# Fitting a minibinder to a bacterial macro domain

The surface this minibinder covers is made mostly of loops, where a glycine-rich stretch with exposed backbone lies alongside hydrophobic side chains and a few polar ones. It belongs to a bacterial macro domain-containing protein.

Target sequence: MSATIADITTLDVDAIVNAANESLAPGGGVCGAIHRAAGPELARACRECAPCPAGEARITPGYRLPAQYVIHAVGPVWRGGASGEPELLSSAYRTSMRLAAEHGLRSVAFPAISAGIFGYPLSDATRIAVDSVKAALERGTSISSVVFACFSDEVLAAYRAAGVTG

Starting binder, 72 residues: SARRRFLRGLRRFERAFRRELPDTPRAEAILQEYARRLRNHFRLMSRNGQDFVPEEGDIPQLVSAARRILAD

The binder meets the target mainly through its second and third helices and the loop between them. Each candidate adds one binder mutation to the best design so far. All structures and binding effects here are computed, and none was measured in an experiment.

## Glu55 to Gln

Is it true that Glu55 to Gln would impair recognition of the target? No, predicted recognition stays steady. Either side chain at this loop position rests against target Gly27 and Gly28, suggesting that the contact needs no negative charge. Glu55 stays.

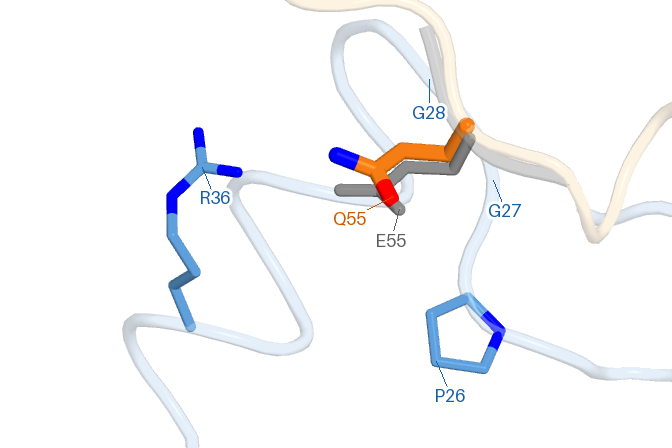
Glu55 to Gln near target Pro26, Gly27, Gly28 and Arg36, with the old side chain gray, the new one orange and target residues blue. The close-ups each come from a single predicted structure, whose polar contacts are dashed; the discussion ignores those that don't recur across predictions.

## Asp51 to Glu

Does Asp51 to Glu hurt binding? No, computed binding is essentially unchanged. Asp51, also in the loop, has no lasting target contact, and the longer glutamate only grazes target Arg36. Asp51 is retained.

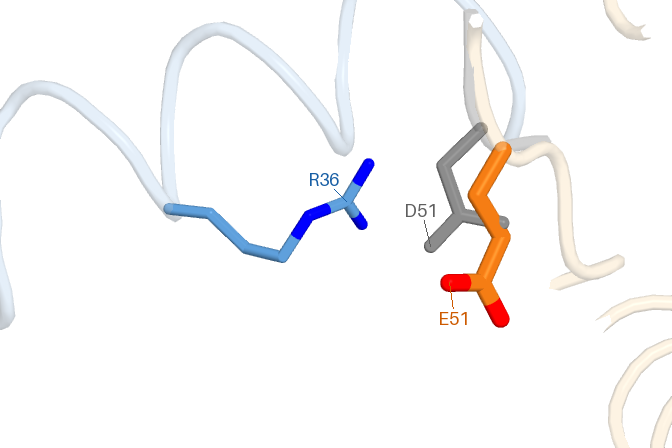
Asp51 to Glu, with target Arg36.

## His41 to Glu

Would His41 to Glu hurt the binder's grip? No, it is predicted to improve it, and this candidate becomes the best design so far.

In helix 2, His41 lies against target Phe151, whereas glutamate only brushes Gly29, Gly116, Ile117 and Phe151. The benefit may arise nearby: binder Leu44 reaches target Ser152, Met45 reaches Gly29, and Gln50 hydrogen-bonds to Asp7, although Glu55 leaves Gly28.

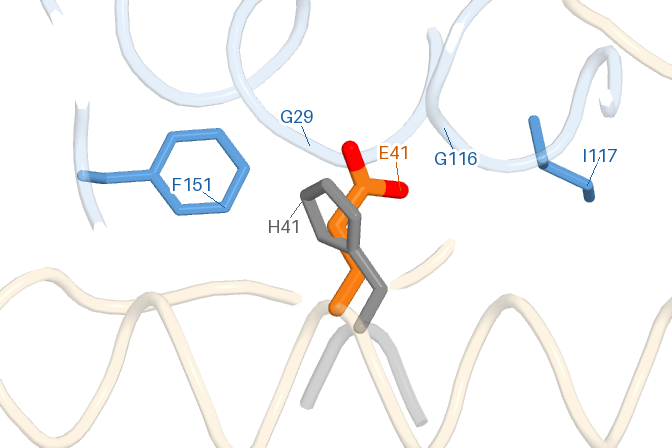
His41 to Glu among target Gly29, Gly116, Ile117 and Phe151.

## Phe17 to Tyr

Does Phe17 to Tyr hurt or help? It hurts predicted binding, so Phe17 stays. Neither residue at this helix 1 position keeps contact with the target, so the added hydroxyl presumably acts indirectly. Binder Phe13, Leu44 and Gln50 lose their packing against target Ile117, Ser152 and Asp7, respectively, while Glu41 and Asp58 settle against Ile117.

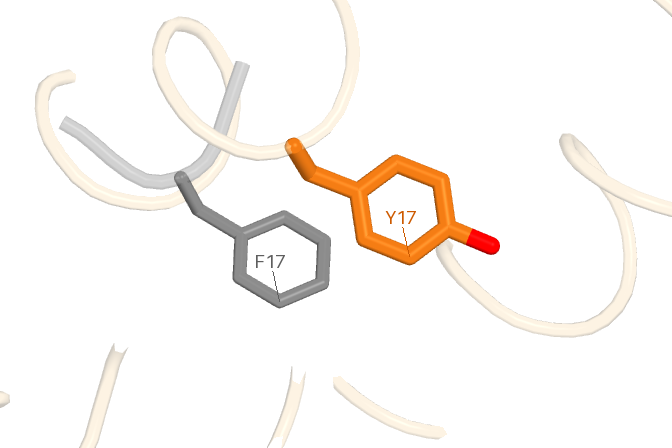
Phe17 to Tyr, with no target residue near enough to draw.

## Leu44 to Gly

Is binding tighter, looser or the same with Leu44 to Gly? The prediction is about the same, and Leu44 remains. Glycine keeps only a trace of leucine's contact with target Phe151 and Ser152, and binder Gln50 loses its bond to Asp7. A new hydrogen bond from Glu41 to the target's Ile117 backbone may compensate.

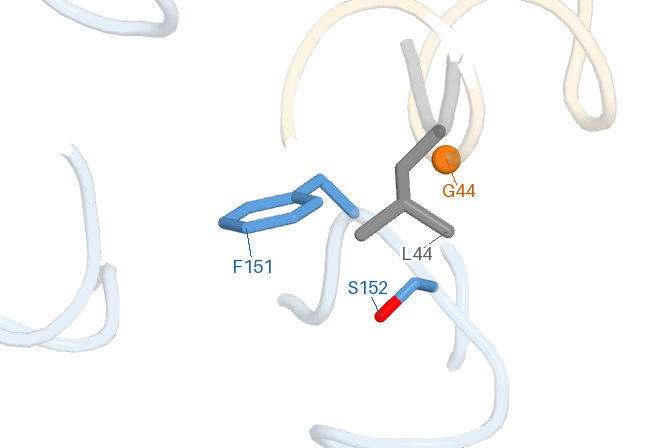
Leu44 to Gly beside target Phe151 and Ser152.

## Leu62 to Asp

Would Leu62 to Asp be preferred over the best design so far? No, the leucine version is expected to bind far better and is kept. From helix 3, Leu62 sits against target Val77, Ile117 and Phe118. With aspartate, the binder cannot be placed reliably. A likely cause is the cost of stripping water from a charge in this hydrophobic patch.

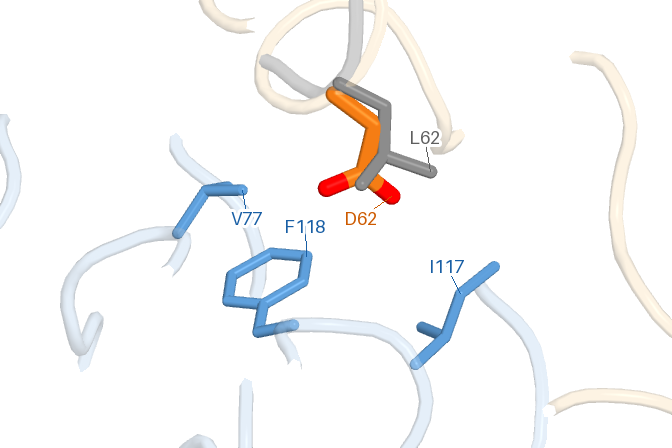
Leu62 to Asp, laid onto the earlier design's pose, with target Val77, Ile117 and Phe118.

## Asn48 to Ile

Asn48 to Ile would impair recognition: true or false? True, modelled recognition suffers, and Asn48 stays. Both residues touch target Phe151, but isoleucine's side chain cannot replace asparagine's hydrogen bond to its backbone. Losing a polar group here may be the cost, though several other contacts also shift.

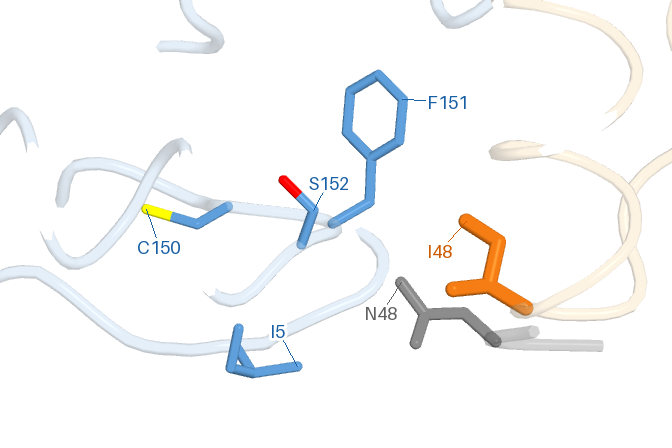
Asn48 to Ile near target Ile5, Cys150, Phe151 and Ser152.

## Gln61 to Trp

Does Gln61 to Trp hurt binding? Yes, predicted binding falls sharply, and the mutation is dropped. Gln61, in helix 3, hydrogen-bonds to the backbone of target Glu22 and Gly75 while nestling against Glu22, Val77 and Phe118. Tryptophan contacts only Asn21 and Glu22, with neither bond. Its bulky ring seems unable to fit where the slender amide does.

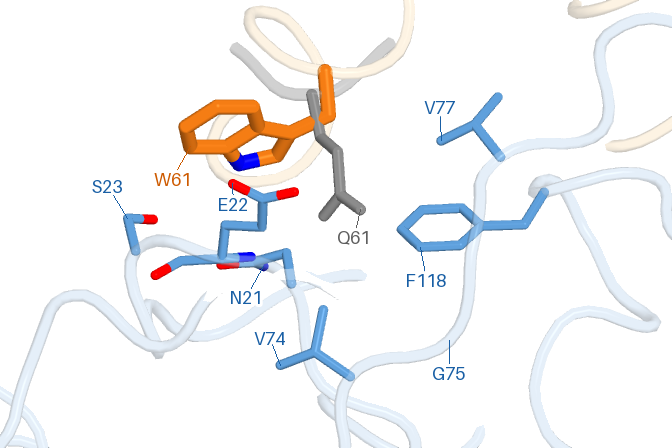
Gln61 to Trp among target residues including Asn21, Glu22, Gly75, Val77 and Phe118.

## Leu62 to Met

Would Leu62 to Met weaken the binder's grip? No, binding is expected to hold steady. Methionine gives up target Val77 but still covers Ile117 and Phe118. Taken with the aspartate result, this suggests that hydrophobic character matters more here than exact shape. Leu62 stays.

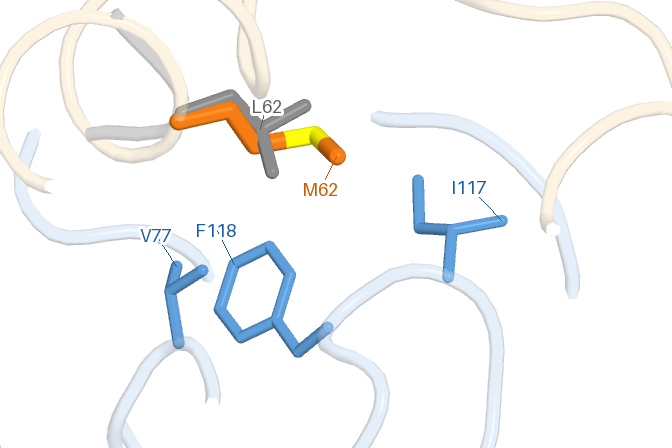
Leu62 to Met beside target Val77, Ile117 and Phe118.

## Tyr34 to Phe

Would you say Tyr34 to Phe hurts or helps? It helps predicted binding and is carried forward.

Tyr34, in helix 2, only skims target Val77 and Ile117. Without the hydroxyl, the ring settles against Val77, plausibly a better match for that nonpolar side chain. Binder Arg37 also trades its hydrogen bond to the target's Ile117 backbone for bonds to the backbone of Trp78 and Phe118, which may contribute.

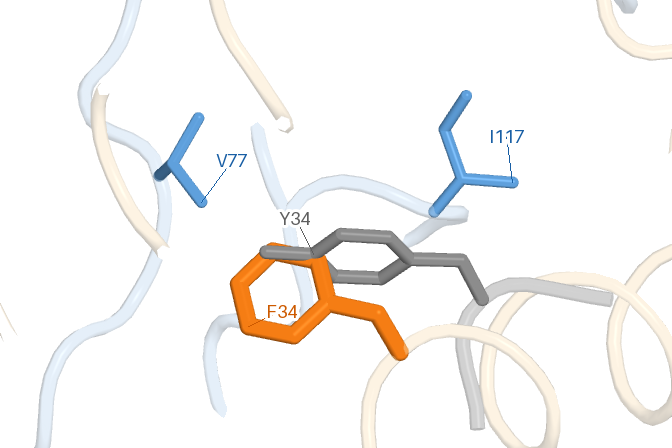
Tyr34 to Phe, with target Val77 and Ile117.

## Met45 to Leu

What is the verdict on Met45 to Leu: tighter, looser or the same? Computed binding is about the same, so Met45 remains. Methionine touches target Gly29, while leucine meets Phe151 instead. The exchange appears even, although binder Gly57 and Gln61 lose hydrogen bonds to target Ser23 and Gly75, respectively.

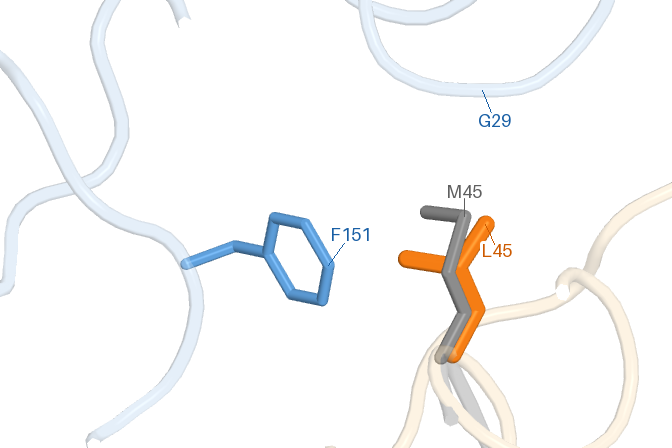
Met45 to Leu, with target Gly29 and Phe151.

## Glu41 to His

Would reverting Glu41 to His be preferred for engaging the target? No, neither version is predicted to bind better, and Glu41 stays. Glutamate now rests on target Ile117, and histidine adds Gly116 and Phe151 without evident benefit. Glutamate's earlier advantage thus seems to depend on its surroundings, which now include binder Phe34.

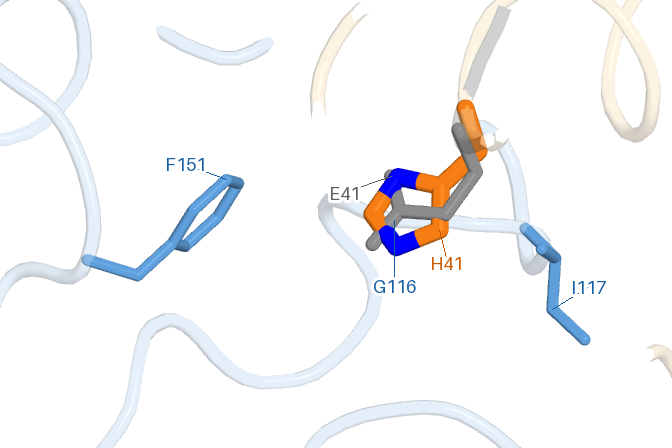
Glu41 to His near target Gly116, Ile117 and Phe151.

## Gln61 to Leu

Is it true that Gln61 to Leu would impair recognition? Yes, predicted recognition is severely impaired, and Gln61 is kept. Like tryptophan, leucine touches only target Asn21 and Glu22, forfeiting the backbone bonds to Glu22 and Gly75 and the packing against Val77 and Phe118. Since leucine is close to glutamine in size, the missing amide explains both results better than bulk does.

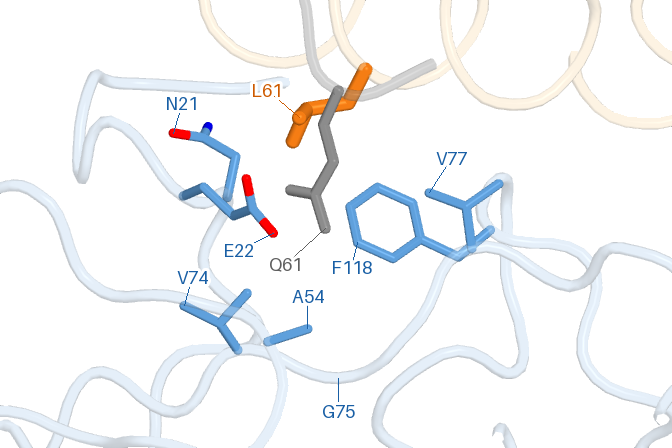
Gln61 to Leu among target residues including Asn21, Glu22, Gly75, Val77 and Phe118.

## Asn48 to His

Does Asn48 to His hurt binding? No, modelled binding hardly changes, and Asn48 remains. In the best design so far, asparagine simply leans on target Ser152, without its earlier hydrogen bond. Histidine touches both Phe151 and Ser152. Its polarity may be why it fares better than isoleucine, though the two were tried in different backgrounds.

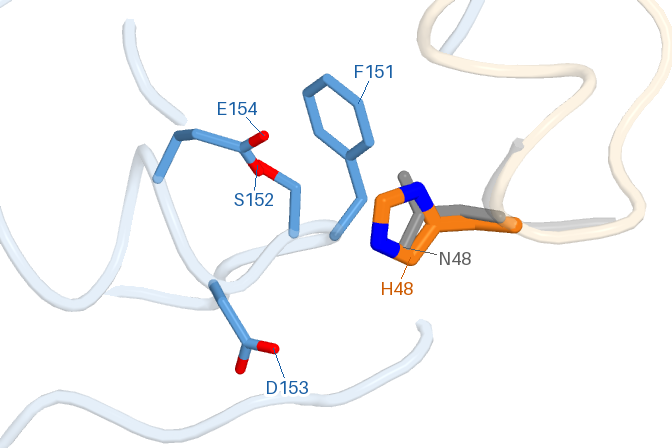
Asn48 to His beside target Phe151, Ser152, Asp153 and Glu154.

## Gly57 to Val

Would Gly57 to Val hurt the binder's grip? Yes, it is predicted to weaken it greatly, so Gly57 stays. Near the start of helix 3, glycine's backbone hydrogen-bonds to target Asn21, Ser23 and the backbone of Pro26. Valine loses these bonds and rests on Ala25. Its branched side chain probably prevents the close approach that glycine allows.

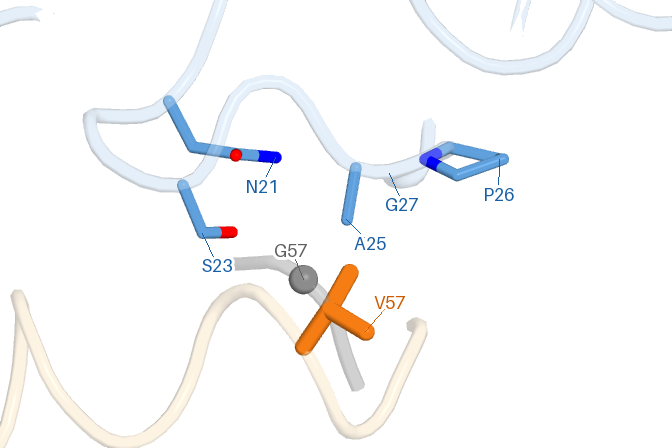
Gly57 to Val near target Asn21, Ser23, Ala25, Pro26 and Gly27.

## Arg68 to Leu

Does Arg68 to Leu hurt or help? Neither, according to the prediction. Arg68 lies against target Arg79, bringing like charges together. Leucine keeps the contact and removes that repulsion, but binder Gln61 loses its bond to the target's Gly75 backbone. The effects may cancel, or the repulsion may be mild. Arg68 stays.

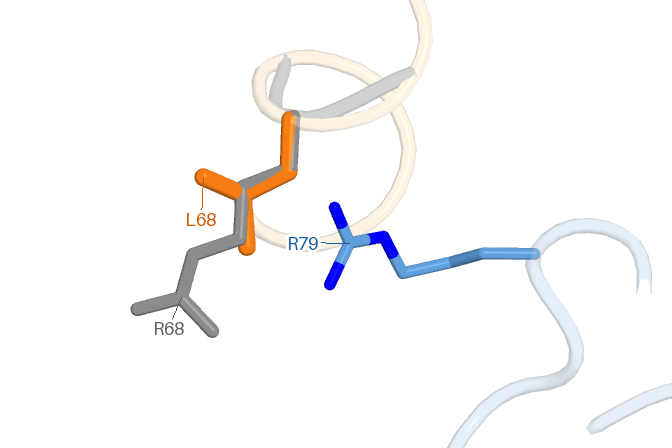
Arg68 to Leu beside target Arg79.

## Phe52 to Ser

Does Phe52 to Ser leave binding tighter, looser or the same? Computed binding is about the same, and Phe52 is retained. This loop residue's ring covers target Gly28, Gly29 and Ile117, while serine merely grazes Gly29 and Arg36. Binder Phe13 and Phe34 take up contact with Ile117, perhaps making up for the missing ring.

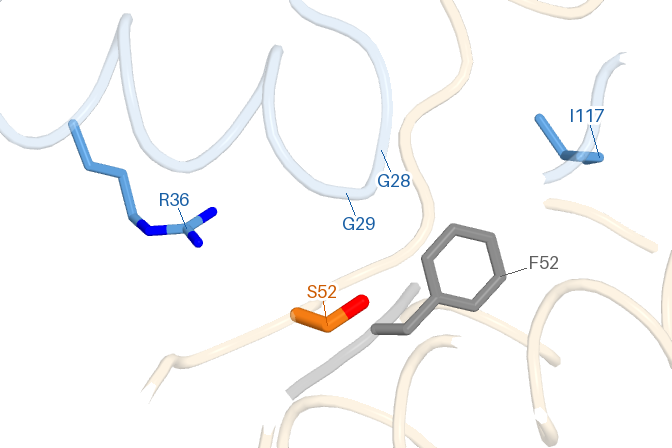
Phe52 to Ser, with target Gly28, Gly29, Arg36 and Ile117.

## Pro60 to Gln

Would Pro60 to Gln be preferred over the best design so far? Yes, it is predicted to bind better, and the mutation is kept.

Pro60, in helix 3, makes no stable target contact, whereas glutamine hydrogen-bonds to target Ser23. Binder Gln61 gains contact with target Asn21 and a further hydrogen bond to Glu22, and Arg68 forms a salt bridge with Glu22. This polar network appears to outweigh the bonds lost from binder Gly57 to Asn21 and Ser23, and from Asp58 to Asn21.

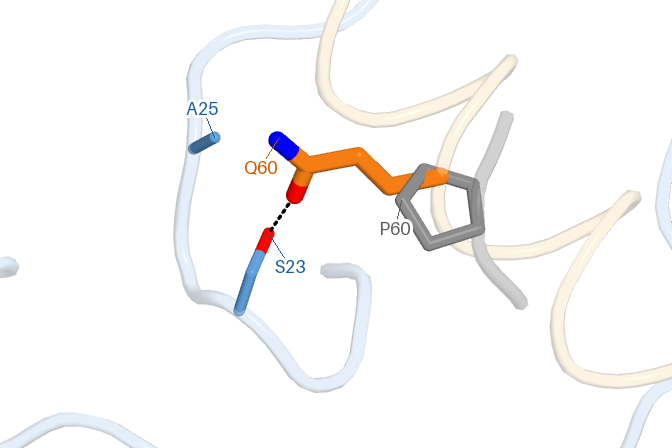
Pro60 to Gln near target Ser23 and Ala25.

## The resulting design

The best design overall combines His41 to Glu, Tyr34 to Phe and Pro60 to Gln. It is predicted to bind far better than the starting binder, with a confidently modelled interface.

Final sequence: SARRRFLRGLRRFERAFRRELPDTPRAEAILQEFARRLRNEFRLMSRNGQDFVPEEGDIQQLVSAARRILAD

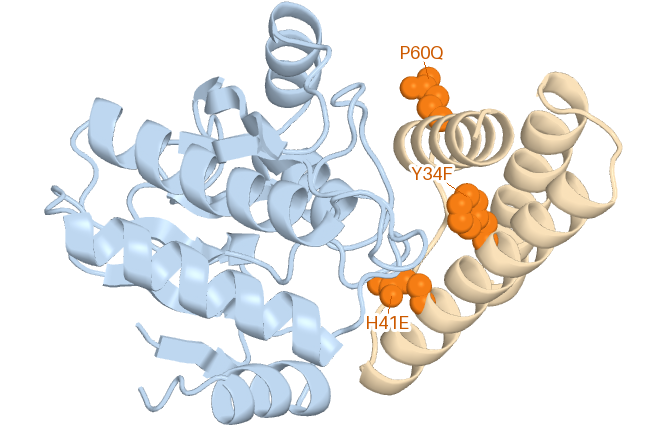
The final complex, with the target pale blue, the binder pale orange and the side chains that differ from the start as orange spheres.

## What this target wants from a binder

The predictions depend most on three binder positions in helix 3. They favor glycine at 57, where the backbone approaches target Pro26, and glutamine at 61, whose amide bonds to Glu22. At 62 they favor a hydrophobic side chain, leucine or methionine, although Leu62's earlier contacts with the Val77, Ile117 and Phe118 patch are not steady in the final model.

Around these, the predictions favor phenylalanine at 34 against target Val77 and glutamine at 60 reaching Ser23. Glutamate at 41 helps in one background but ties with histidine in another. Binder Arg37 and Asp58 also hydrogen-bond to the target's backbone, though no mutation tests them. Positions 44, 45, 51, 52, 55 and 68 each tolerate the one replacement tried.

For predicted binding, the changes to avoid most are valine at 57, a hydrophobic replacement at 61 and aspartate at 62, followed by isoleucine at 48 and tyrosine at 17. The favored binder offers nonpolar side chains to the hydrophobic patch and close hydrogen-bonding partners to the loops beside it.